# Editing a minibinder against GrpE

The target is protein GrpE from Bacteroidota.

Target sequence: MKQKKHDSGQTAQGQPQAEQTVGQETDAQSPEGQDAAQEPDPQAELARQKDAYLRLYAEFDNYKKRSARERVEWIKMASSEVLESLLPVLDDFERGIAEAHKHSKEEDIKGFELIYSKLMGVLKQKGLSQMEVNKGDDFDVDMHDAIAQIPSEDEKLKGKIVDVTQKGYKLGDRVIRYAKVVVGA

Starting binder sequence: QSLRERLQKKLRKYQENGGTAEAFAEVIEDFLEAFLEMLDNADDMDEEDIEEDFEAMKEFFKALQ

Predicted complex (target, then binder):
Amino acid sequence: MKQKKHDSGQTAQGQPQAEQTVGQETDAQSPEGQDAAQEPDPQAELARQKDAYLRLYAEFDNYKKRSARERVEWIKMASSEVLESLLPVLDDFERGIAEAHKHSKEEDIKGFELIYSKLMGVLKQKGLSQMEVNKGDDFDVDMHDAIAQIPSEDEKLKGKIVDVTQKGYKLGDRVIRYAKVVVGA
Amino acid sequence: QSLRERLQKKLRKYQENGGTAEAFAEVIEDFLEAFLEMLDNADDMDEEDIEEDFEAMKEFFKALQ
Repeated sequence: MKQKKHDSGQTAQGQPQAEQTVGQETDAQSPEGQDAAQEPDPQAELARQKDAYLRLYAEFDNYKKRSARERVEWIKMASSEVLESLLPVLDDFERGIAEAHKHSKEEDIKGFELIYSKLMGVLKQKGLSQMEVNKGDDFDVDMHDAIAQIPSEDEKLKGKIVDVTQKGYKLGDRVIRYAKVVVGA
Repeated sequence: QSLRERLQKKLRKYQENGGTAEAFAEVIEDFLEAFLEMLDNADDMDEEDIEEDFEAMKEFFKALQ
């Protein structure tokens, strides 16, 4: 026991010490067994153990930070999968509205449209946005999936979007479903 | 009551009401409220519970199609 501590740790209660001098009364002479007993310096061994602890703590801290980032990404990807499952249901809702417009008075479908509008507003508030794709827009491989080409007599529509067959959606800046479009040829 | 049980109850009520557009929209609105609430609380959930809830949600939408 000894000893002392330097940062007032000696005084501030300082230092946890457990040091043992290995008593070396030559009961055994194993050459490899004597390394600790022959030149043991308790302070050097303590320093080595402190260094090992600090290294382990840094490795643990790095693991914690990586795990937190991986969890955030996993939740983001998993929630995207849920939203992708919702998109066909939204497509069906919109198709139902379009069909009702063909066969019904405006008044009969107004409640339907109000409910849909509220739903889309809630989705948009949480970052889900519908891509706006119009006839004549440029084709963009990052947002559109061209499923067909149709001959166009209007030269201005060659290479442009002619029709949207399935709406695309984004979550924030991330595309979760490409818009399926027809391009003029 | 688990999210799966709540969604299955909502689905049965929708089907019993004849699958009207108003009932359908109500079910979707209730789902969105639950989904957003779960995302807000996700930091406090175990991963197994999150996975179970997400799978229940995906199954729910398959049944609505």

All structures and effects on binding described here are predicted by a model, not measured in the laboratory.

## Mutant 1: Glu22Asp and Phe54Trp

Problem: What do Glu22Asp and Phe54Trp do to the starting binder, the initial working design?

Solution: Predicted affinity decreases sharply. In the working design, Phe54 on helix 3 rests against target Ala78, Ser79 and Val82, while Glu22 on helix 2 only grazes target Ile115. The mutant cannot be placed reliably, so its contacts are unknown. Tryptophan may be too bulky so near the target helix, though neither edit is tested alone. Both are dropped.

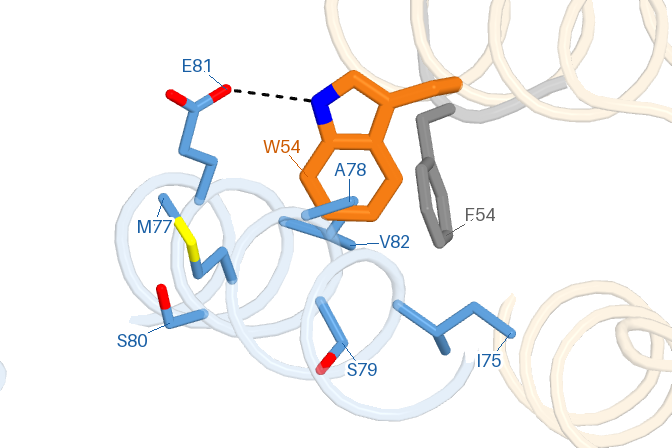
Phe54Trp beside target Ala78, Ser79 and Val82, with the old side chain gray, the new one orange and target residues blue. Here and below, any dashes link polar atoms that lie close in one sampled model; the text goes by what most predictions agree on, which may be fewer bonds.

## Mutant 2: Phe35Leu and Gln65Met

Problem: How does the binder fare with Phe35Leu in helix 2 and Gln65Met at its C terminus?

Solution: It comes out far behind in the prediction. Phe35 covers target Ser79, Val82 and Leu83, whereas Gln65 hardly reaches target Pro88, Val89 and Asp92. No dependable complex emerges after the edits. The smaller leucine may leave a largely hydrophobic patch underfilled. The working design stays as it is.

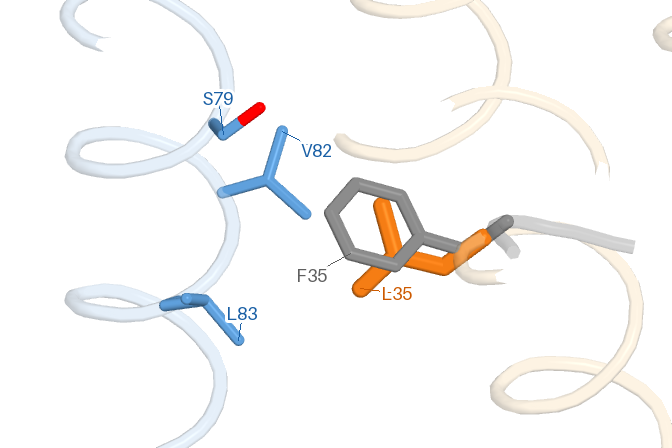
Phe35Leu with target Ser79, Val82 and Leu83.

## Mutant 3: Glu47Asn and Met57Val

Problem: What follows from Glu47Asn and Met57Val, both in binder helix 3?

Solution: The pair is predicted to weaken binding greatly. Glu47 forms a salt bridge with target Arg71 and lies against target Trp74, and Met57 touches target Val82. Asparagine has no charge, while valine is shorter than methionine and less suited to a helix. Either could matter, but the mutant's placement is too uncertain to tell. Neither is kept.

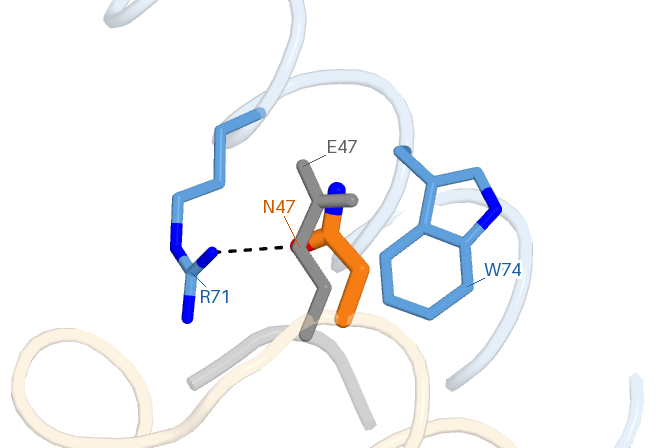
Glu47Asn with target Arg71 and Trp74.

## Mutant 4: Glu29Asn and Gln65Val

Problem: What is the effect of Glu29Asn in helix 2 together with Gln65Val at the binder's end?

Solution: Predicted binding is greatly reduced. Glu29 lies along target Lys118 and pairs with its charge, while Gln65 merely brushes the target around Pro88. Losing the salt bridge is a plausible cause, although there is no trustworthy structure of the mutant complex to confirm it. The edits are discarded.

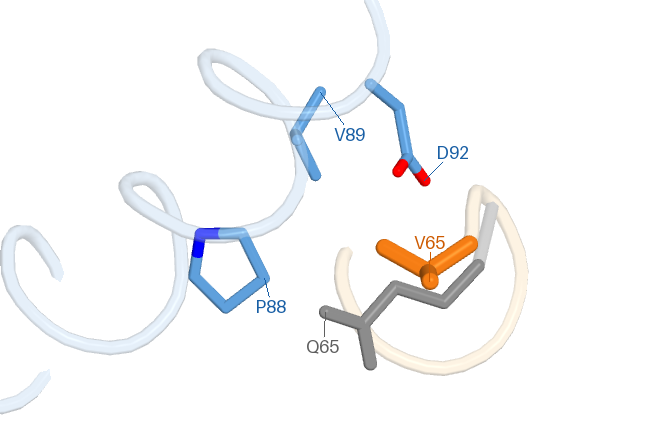
Gln65Val near target Pro88, Val89 and Asp92.

## Mutant 5: Phe24Leu and Leu39Ser

Problem: How do two smaller side chains in binder helix 2, Phe24Leu and Leu39Ser, affect the prediction?

Solution: Predicted affinity decreases. Phe24 sits against target Val89 and Phe93, but Leu24 only skims target Phe112. Ser39 trades leucine's faint contact with target Ile75 and Ser79 for a hydrogen bond to target Lys126.

Elsewhere, Ile28 gains target Phe93 and Leu36 gains target Val122, while Leu32 loses target Leu123 and Phe35 loses target Ser79. The new contacts apparently fail to repay the lost packing, and the working design is unchanged.

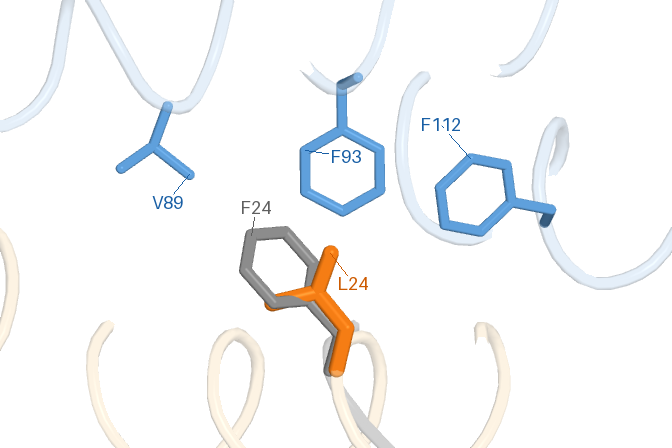
Phe24Leu with target Val89, Phe93 and Phe112.

## Mutant 6: Ile28Leu and Phe61Gln

Problem: What happens when the binder takes Ile28Leu in helix 2 and Phe61Gln in helix 3?

Solution: These edits are predicted to impair binding severely. Ile28 meets target Leu86, Val89 and Leu119, and Phe61 meets target Ser85, Leu86 and Val89, so both helices share one hydrophobic patch. The mutant finds no convincing position. Polar glutamine probably suits this patch poorly, though leucine's different branching may also count. Both edits are set aside.

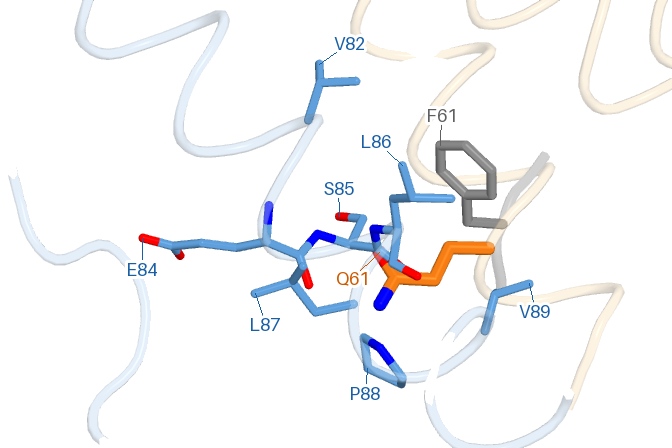
Phe61Gln overlaid on the earlier design's pose, near target Ser85, Leu86 and Val89.

## Mutant 7: Glu22Lys and Leu32Asn

Problem: How does the binder respond to Glu22Lys and Leu32Asn in helix 2?

Solution: Predicted affinity decreases steeply. Leu32 contacts target Leu123, while Glu22 scarcely meets target Ile115. Their replacements' contacts cannot be read with confidence. Burying asparagine's amide against a leucine is likely to be costly, but the charge reversal at position 22 cannot be excluded as a cause. Neither edit is retained.

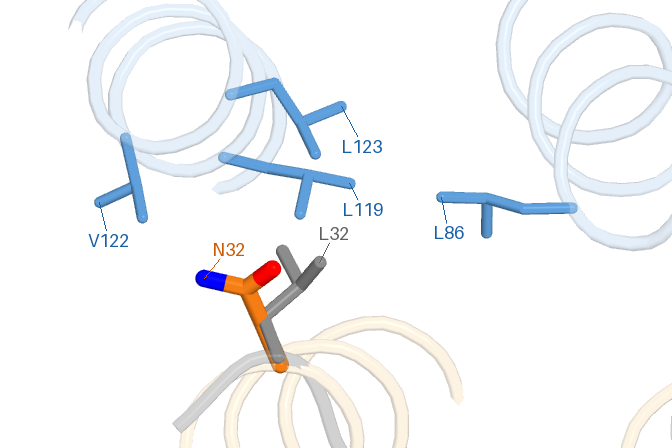
Leu32Asn superimposed on the earlier design's pose, with target Leu86, Leu119, Val122 and Leu123.

## Mutant 8: Ile28Met and Leu36Val

Problem: What comes of two hydrophobic exchanges in binder helix 2, Ile28Met and Leu36Val?

Solution: Predicted affinity increases greatly. Where Ile28 touches target Leu86, Val89 and Leu119, Met28 keeps only Leu119. Val36 lies against target Lys126 just as leucine does, and binder Asp40 gains a salt bridge to that lysine.

The shorter valine may give the charges room to meet, or flexible methionine may let the helix settle differently. Neither edit can be credited alone. This mutant becomes the working design.

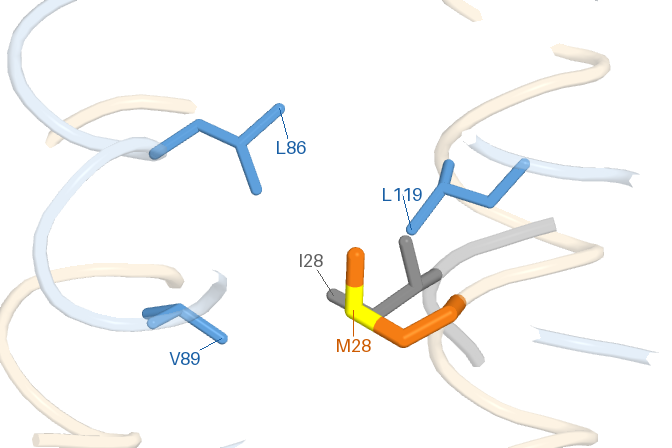
Ile28Met with target Leu86, Val89 and Leu119.

## Mutant 9: Phe35Met and Lys58Ala

Problem: What do Phe35Met and Lys58Ala do to the new working design?

Solution: Predicted binding is much reduced. Phe35 still covers target Ser79, Val82 and Leu83. Lys58, on helix 3, runs along target Glu81, Val82 and Ser85 and forms a salt bridge with the glutamate. Alanine offers neither that reach nor that charge, and methionine lacks the ring's broad face, so both losses may contribute. The mutant has no reliable bound arrangement and is dropped.

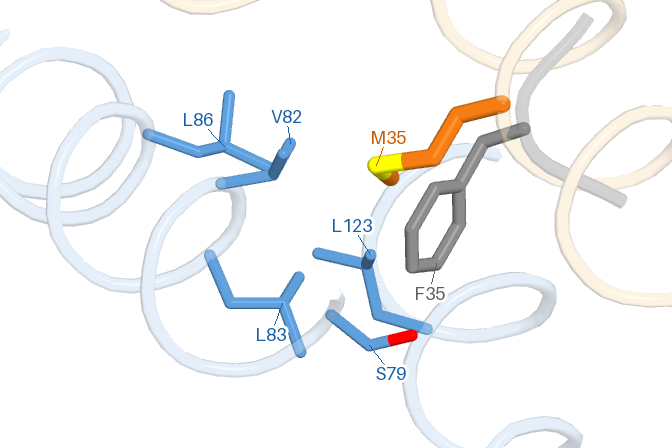
Phe35Met among target Ser79, Val82, Leu83, Leu86 and Leu123.

## Mutant 10: Asp40Glu, Ala42Phe and Phe54Tyr

Problem: How does enlarging three binder residues through Asp40Glu, Ala42Phe and Phe54Tyr turn out?

Solution: The combination is predicted to weaken binding drastically. Asp40 pairs with target Lys126. In the loop, Ala42 touches target Ile75 and hydrogen bonds through its backbone to target Arg71, while Phe54 faces target Ala78, Ser79 and Val82. Added length or bulk could disturb any of these fits, and the uncertain mutant complex cannot show which. None is carried forward.

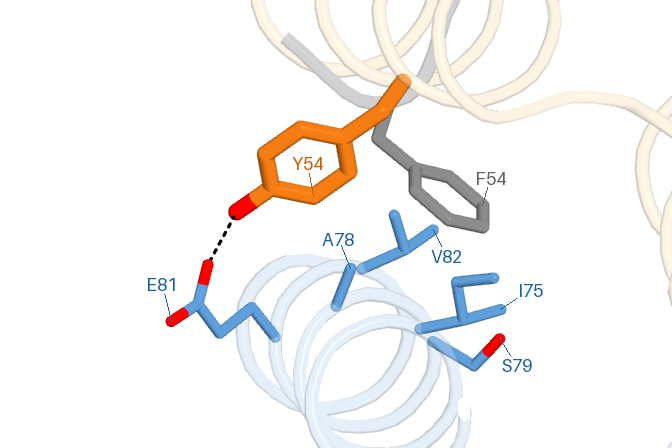
Phe54Tyr beside target Ile75, Ala78, Ser79, Glu81 and Val82.

## Mutant 11: Phe24Trp and Phe61Gln

Problem: What if Phe61Gln is paired with Phe24Trp in the binder?

Solution: This mutant comes out far behind in the prediction. Phe24 contacts target Val89 and Phe93, and Phe61 contacts target Ser85, Leu86 and Val89. With both replaced, the binder's position is unresolved. Both mutants carrying Gln61 fare badly, which suggests a need for a nonpolar residue there without isolating it. The working design stands.

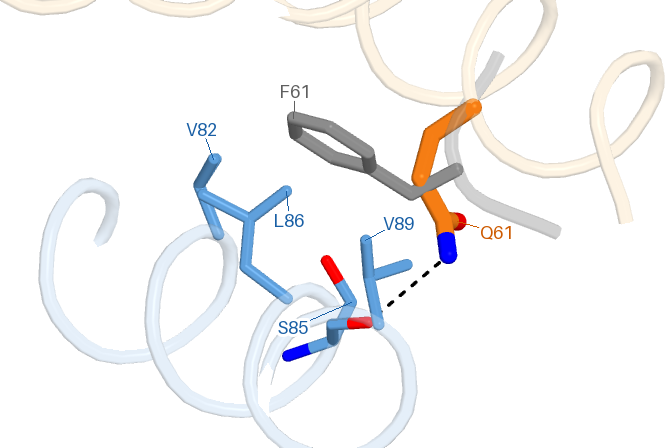
Phe61Gln with target Val82, Ser85, Leu86 and Val89.

## Mutant 12: Phe24Trp and Met28Phe

Problem: What results from Phe24Trp and Met28Phe, one turn apart on binder helix 2?

Solution: Predicted affinity decreases by a wide margin. Phe24 lies against target Val89 and Phe93, next to Met28 on target Leu119. The mutant yields no credible complex. Although both replacements are hydrophobic, two enlarged neighbours may crowd this surface. Both edits are left behind.

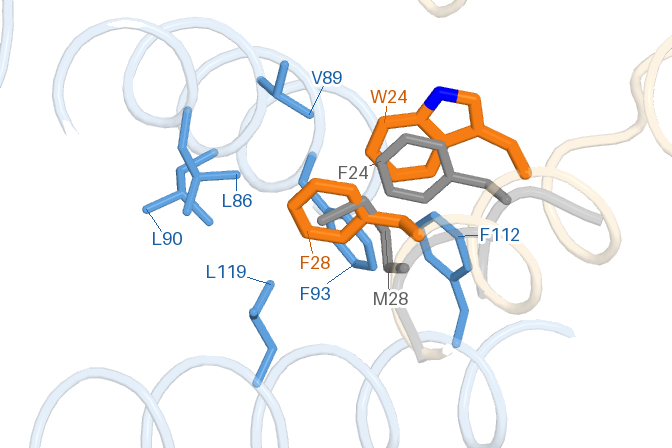
Met28Phe and Phe24Trp among target Leu86, Val89, Leu90, Phe93, Phe112 and Leu119.

## Mutant 13: Leu32Phe, Asp40Ala and Phe54Tyr

Problem: Where do Leu32Phe, Asp40Ala and Phe54Tyr leave the binder?

Solution: Together they are predicted to impair binding heavily. In the working design, Leu32 nestles among target Leu119, Val122 and Leu123, where a ring may not fit. Alanine cannot keep Asp40's salt bridge to target Lys126, and tyrosine adds a hydroxyl to the ring facing target Ala78, Ser79 and Val82. Without a secure placement, all three remain possible causes, and all are dropped.

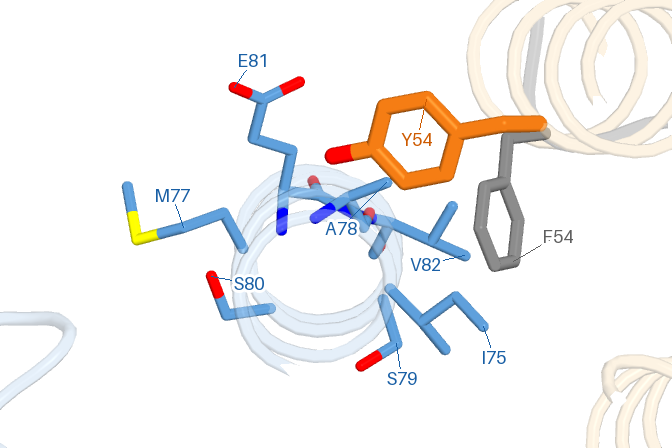
Phe54Tyr laid over the earlier design's pose, near target Ala78, Ser79 and Val82.

## Mutant 14: Glu51Gln and Gln65Met

Problem: How do Glu51Gln in helix 3 and Gln65Met at the binder's tip perform?

Solution: Predicted binding is strongly reduced. Glu51 leans on target Trp74 and Gln65 on target Pro88, and the mutant's binding mode is unclear. These contacts do not explain so large a drop, since both replacements could in principle pack similarly. The edits are not kept.

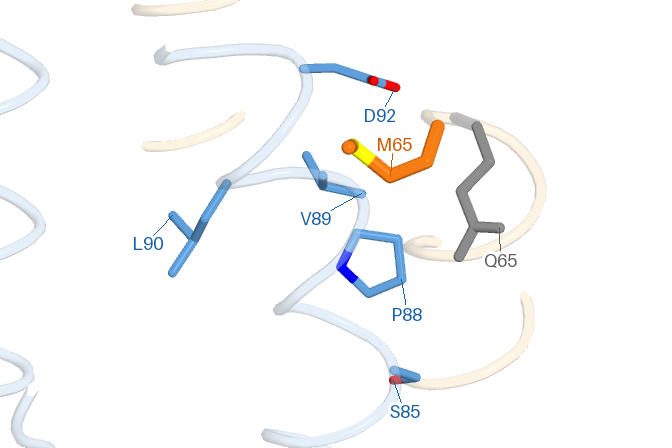
Gln65Met mapped onto the earlier design's pose, near target Ser85, Pro88, Val89 and Asp92.

## Mutant 15: Ala25Gly and Asn41His

Problem: What changes with Ala25Gly in binder helix 2 and Asn41His in the following loop?

Solution: The pair is predicted to strengthen binding. Ala25 rests on target Ile115, which Gly25 only grazes, and position 41 has no consistent target contact before or after. Binder Phe24 and Met28 now both reach target Ile115 and Ala21 gains target Gly111, although Phe24 leaves target Val89.

Glycine usually destabilizes helices, but removing a methyl group here may let its neighbours approach the target. A contribution from histidine remains possible. Both edits join the working design.

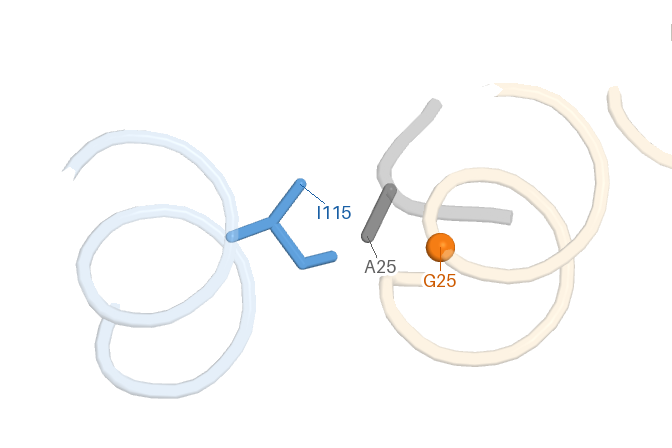
Ala25Gly beside target Ile115.

## Mutant 16: Met28Ile and Val36Met

Problem: What happens when Met28Ile restores the binder's original isoleucine alongside Val36Met?

Solution: Predicted affinity decreases greatly. Met28 touches target Ile115 and Leu119, but Ile28 retains only Leu119. Met36 stays against target Lys126, like valine. Binder Phe24 shifts from target Ile115 back to Val89, Ala21 loses target Gly111, and Phe35 loses target Leu123.

The recent packing gains are thus undone. As with mutant 8, this points to Met28 with Val36 as a favorable pair without separating their roles. The working design keeps that pair.

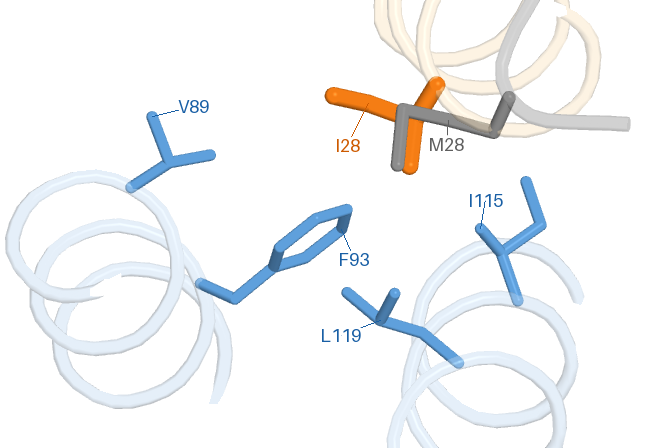
Met28Ile with target Val89, Phe93, Ile115 and Leu119.

## Mutant 17: Phe24Met, Met45Phe and Glu47Asp

Problem: How does the binder do with Phe24Met in helix 2, Met45Phe in the loop and Glu47Asp in helix 3?

Solution: Predicted binding is improved. Met24 keeps the ring's contacts with target Phe93, Phe112 and Ile115. Phe45 preserves the backbone hydrogen bond to target Arg71, and Asp47 retains both the salt bridge to that arginine and the contact with target Trp74. Binder Ala42 loses target Ile75. The contacts suggest why the edits are tolerated but do not explain the gain. All three are carried forward.

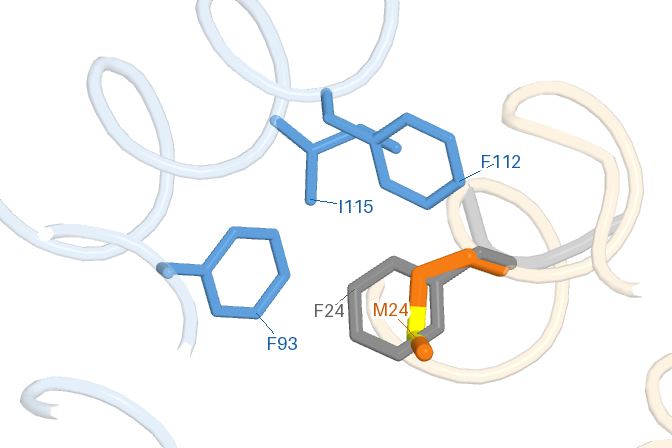
Phe24Met with target Phe93, Phe112 and Ile115.

## The resulting design

Mutant 17 is the best design overall and comes out far ahead of the start in the prediction. It carries Phe24Met, Ala25Gly, Ile28Met, Leu36Val, Asn41His, Met45Phe and Glu47Asp, and its interface is modelled with confidence.

Final binder sequence: QSLRERLQKKLRKYQENGGTAEAMGEVMEDFLEAFVEMLDHADDFDDEDIEEDFEAMKEFFKALQ

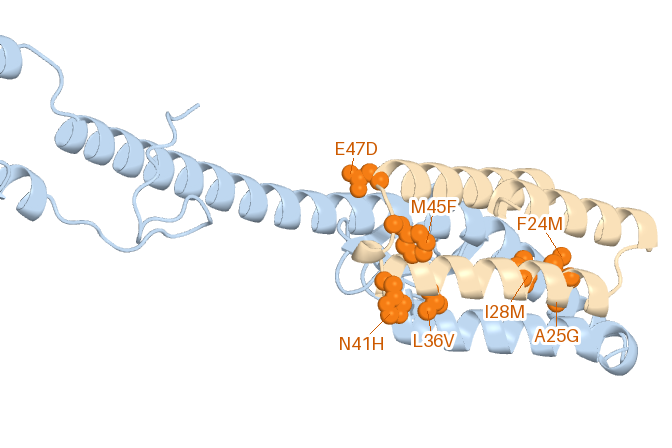
The whole final complex, with the target pale blue, the binder pale orange and side chains that differ from the start as orange spheres.

## What this target wants from a binder

The predictions favor a hydrophobic face with carefully sized side chains. On binder helix 2, flexible Met24 and Met28 together cover target Phe93, Phe112, Ile115 and Leu119, with a tiny residue at position 25. Leu32 meets target Val122 and Leu123, and compact Val36 lies against target Lys126. Binder Phe35, Phe54 and Phe61 line the target helix from Ala78 to Val89.

They also favor complementary charges around this face: acidic binder residues at 40 for target Lys126 and at 43 and 47 for target Arg71, and Lys58 for target Glu81. The binder's loop backbone at 42 and 45 also holds target Arg71.

The predictions argue against polar residues at binder positions 32 and 61, smaller ones at 35, larger rings at 24 and 54, aromatics at 28 and 32, and removing salt bridge partners. Because every mutant combines edits, these preferences for individual positions remain inferences.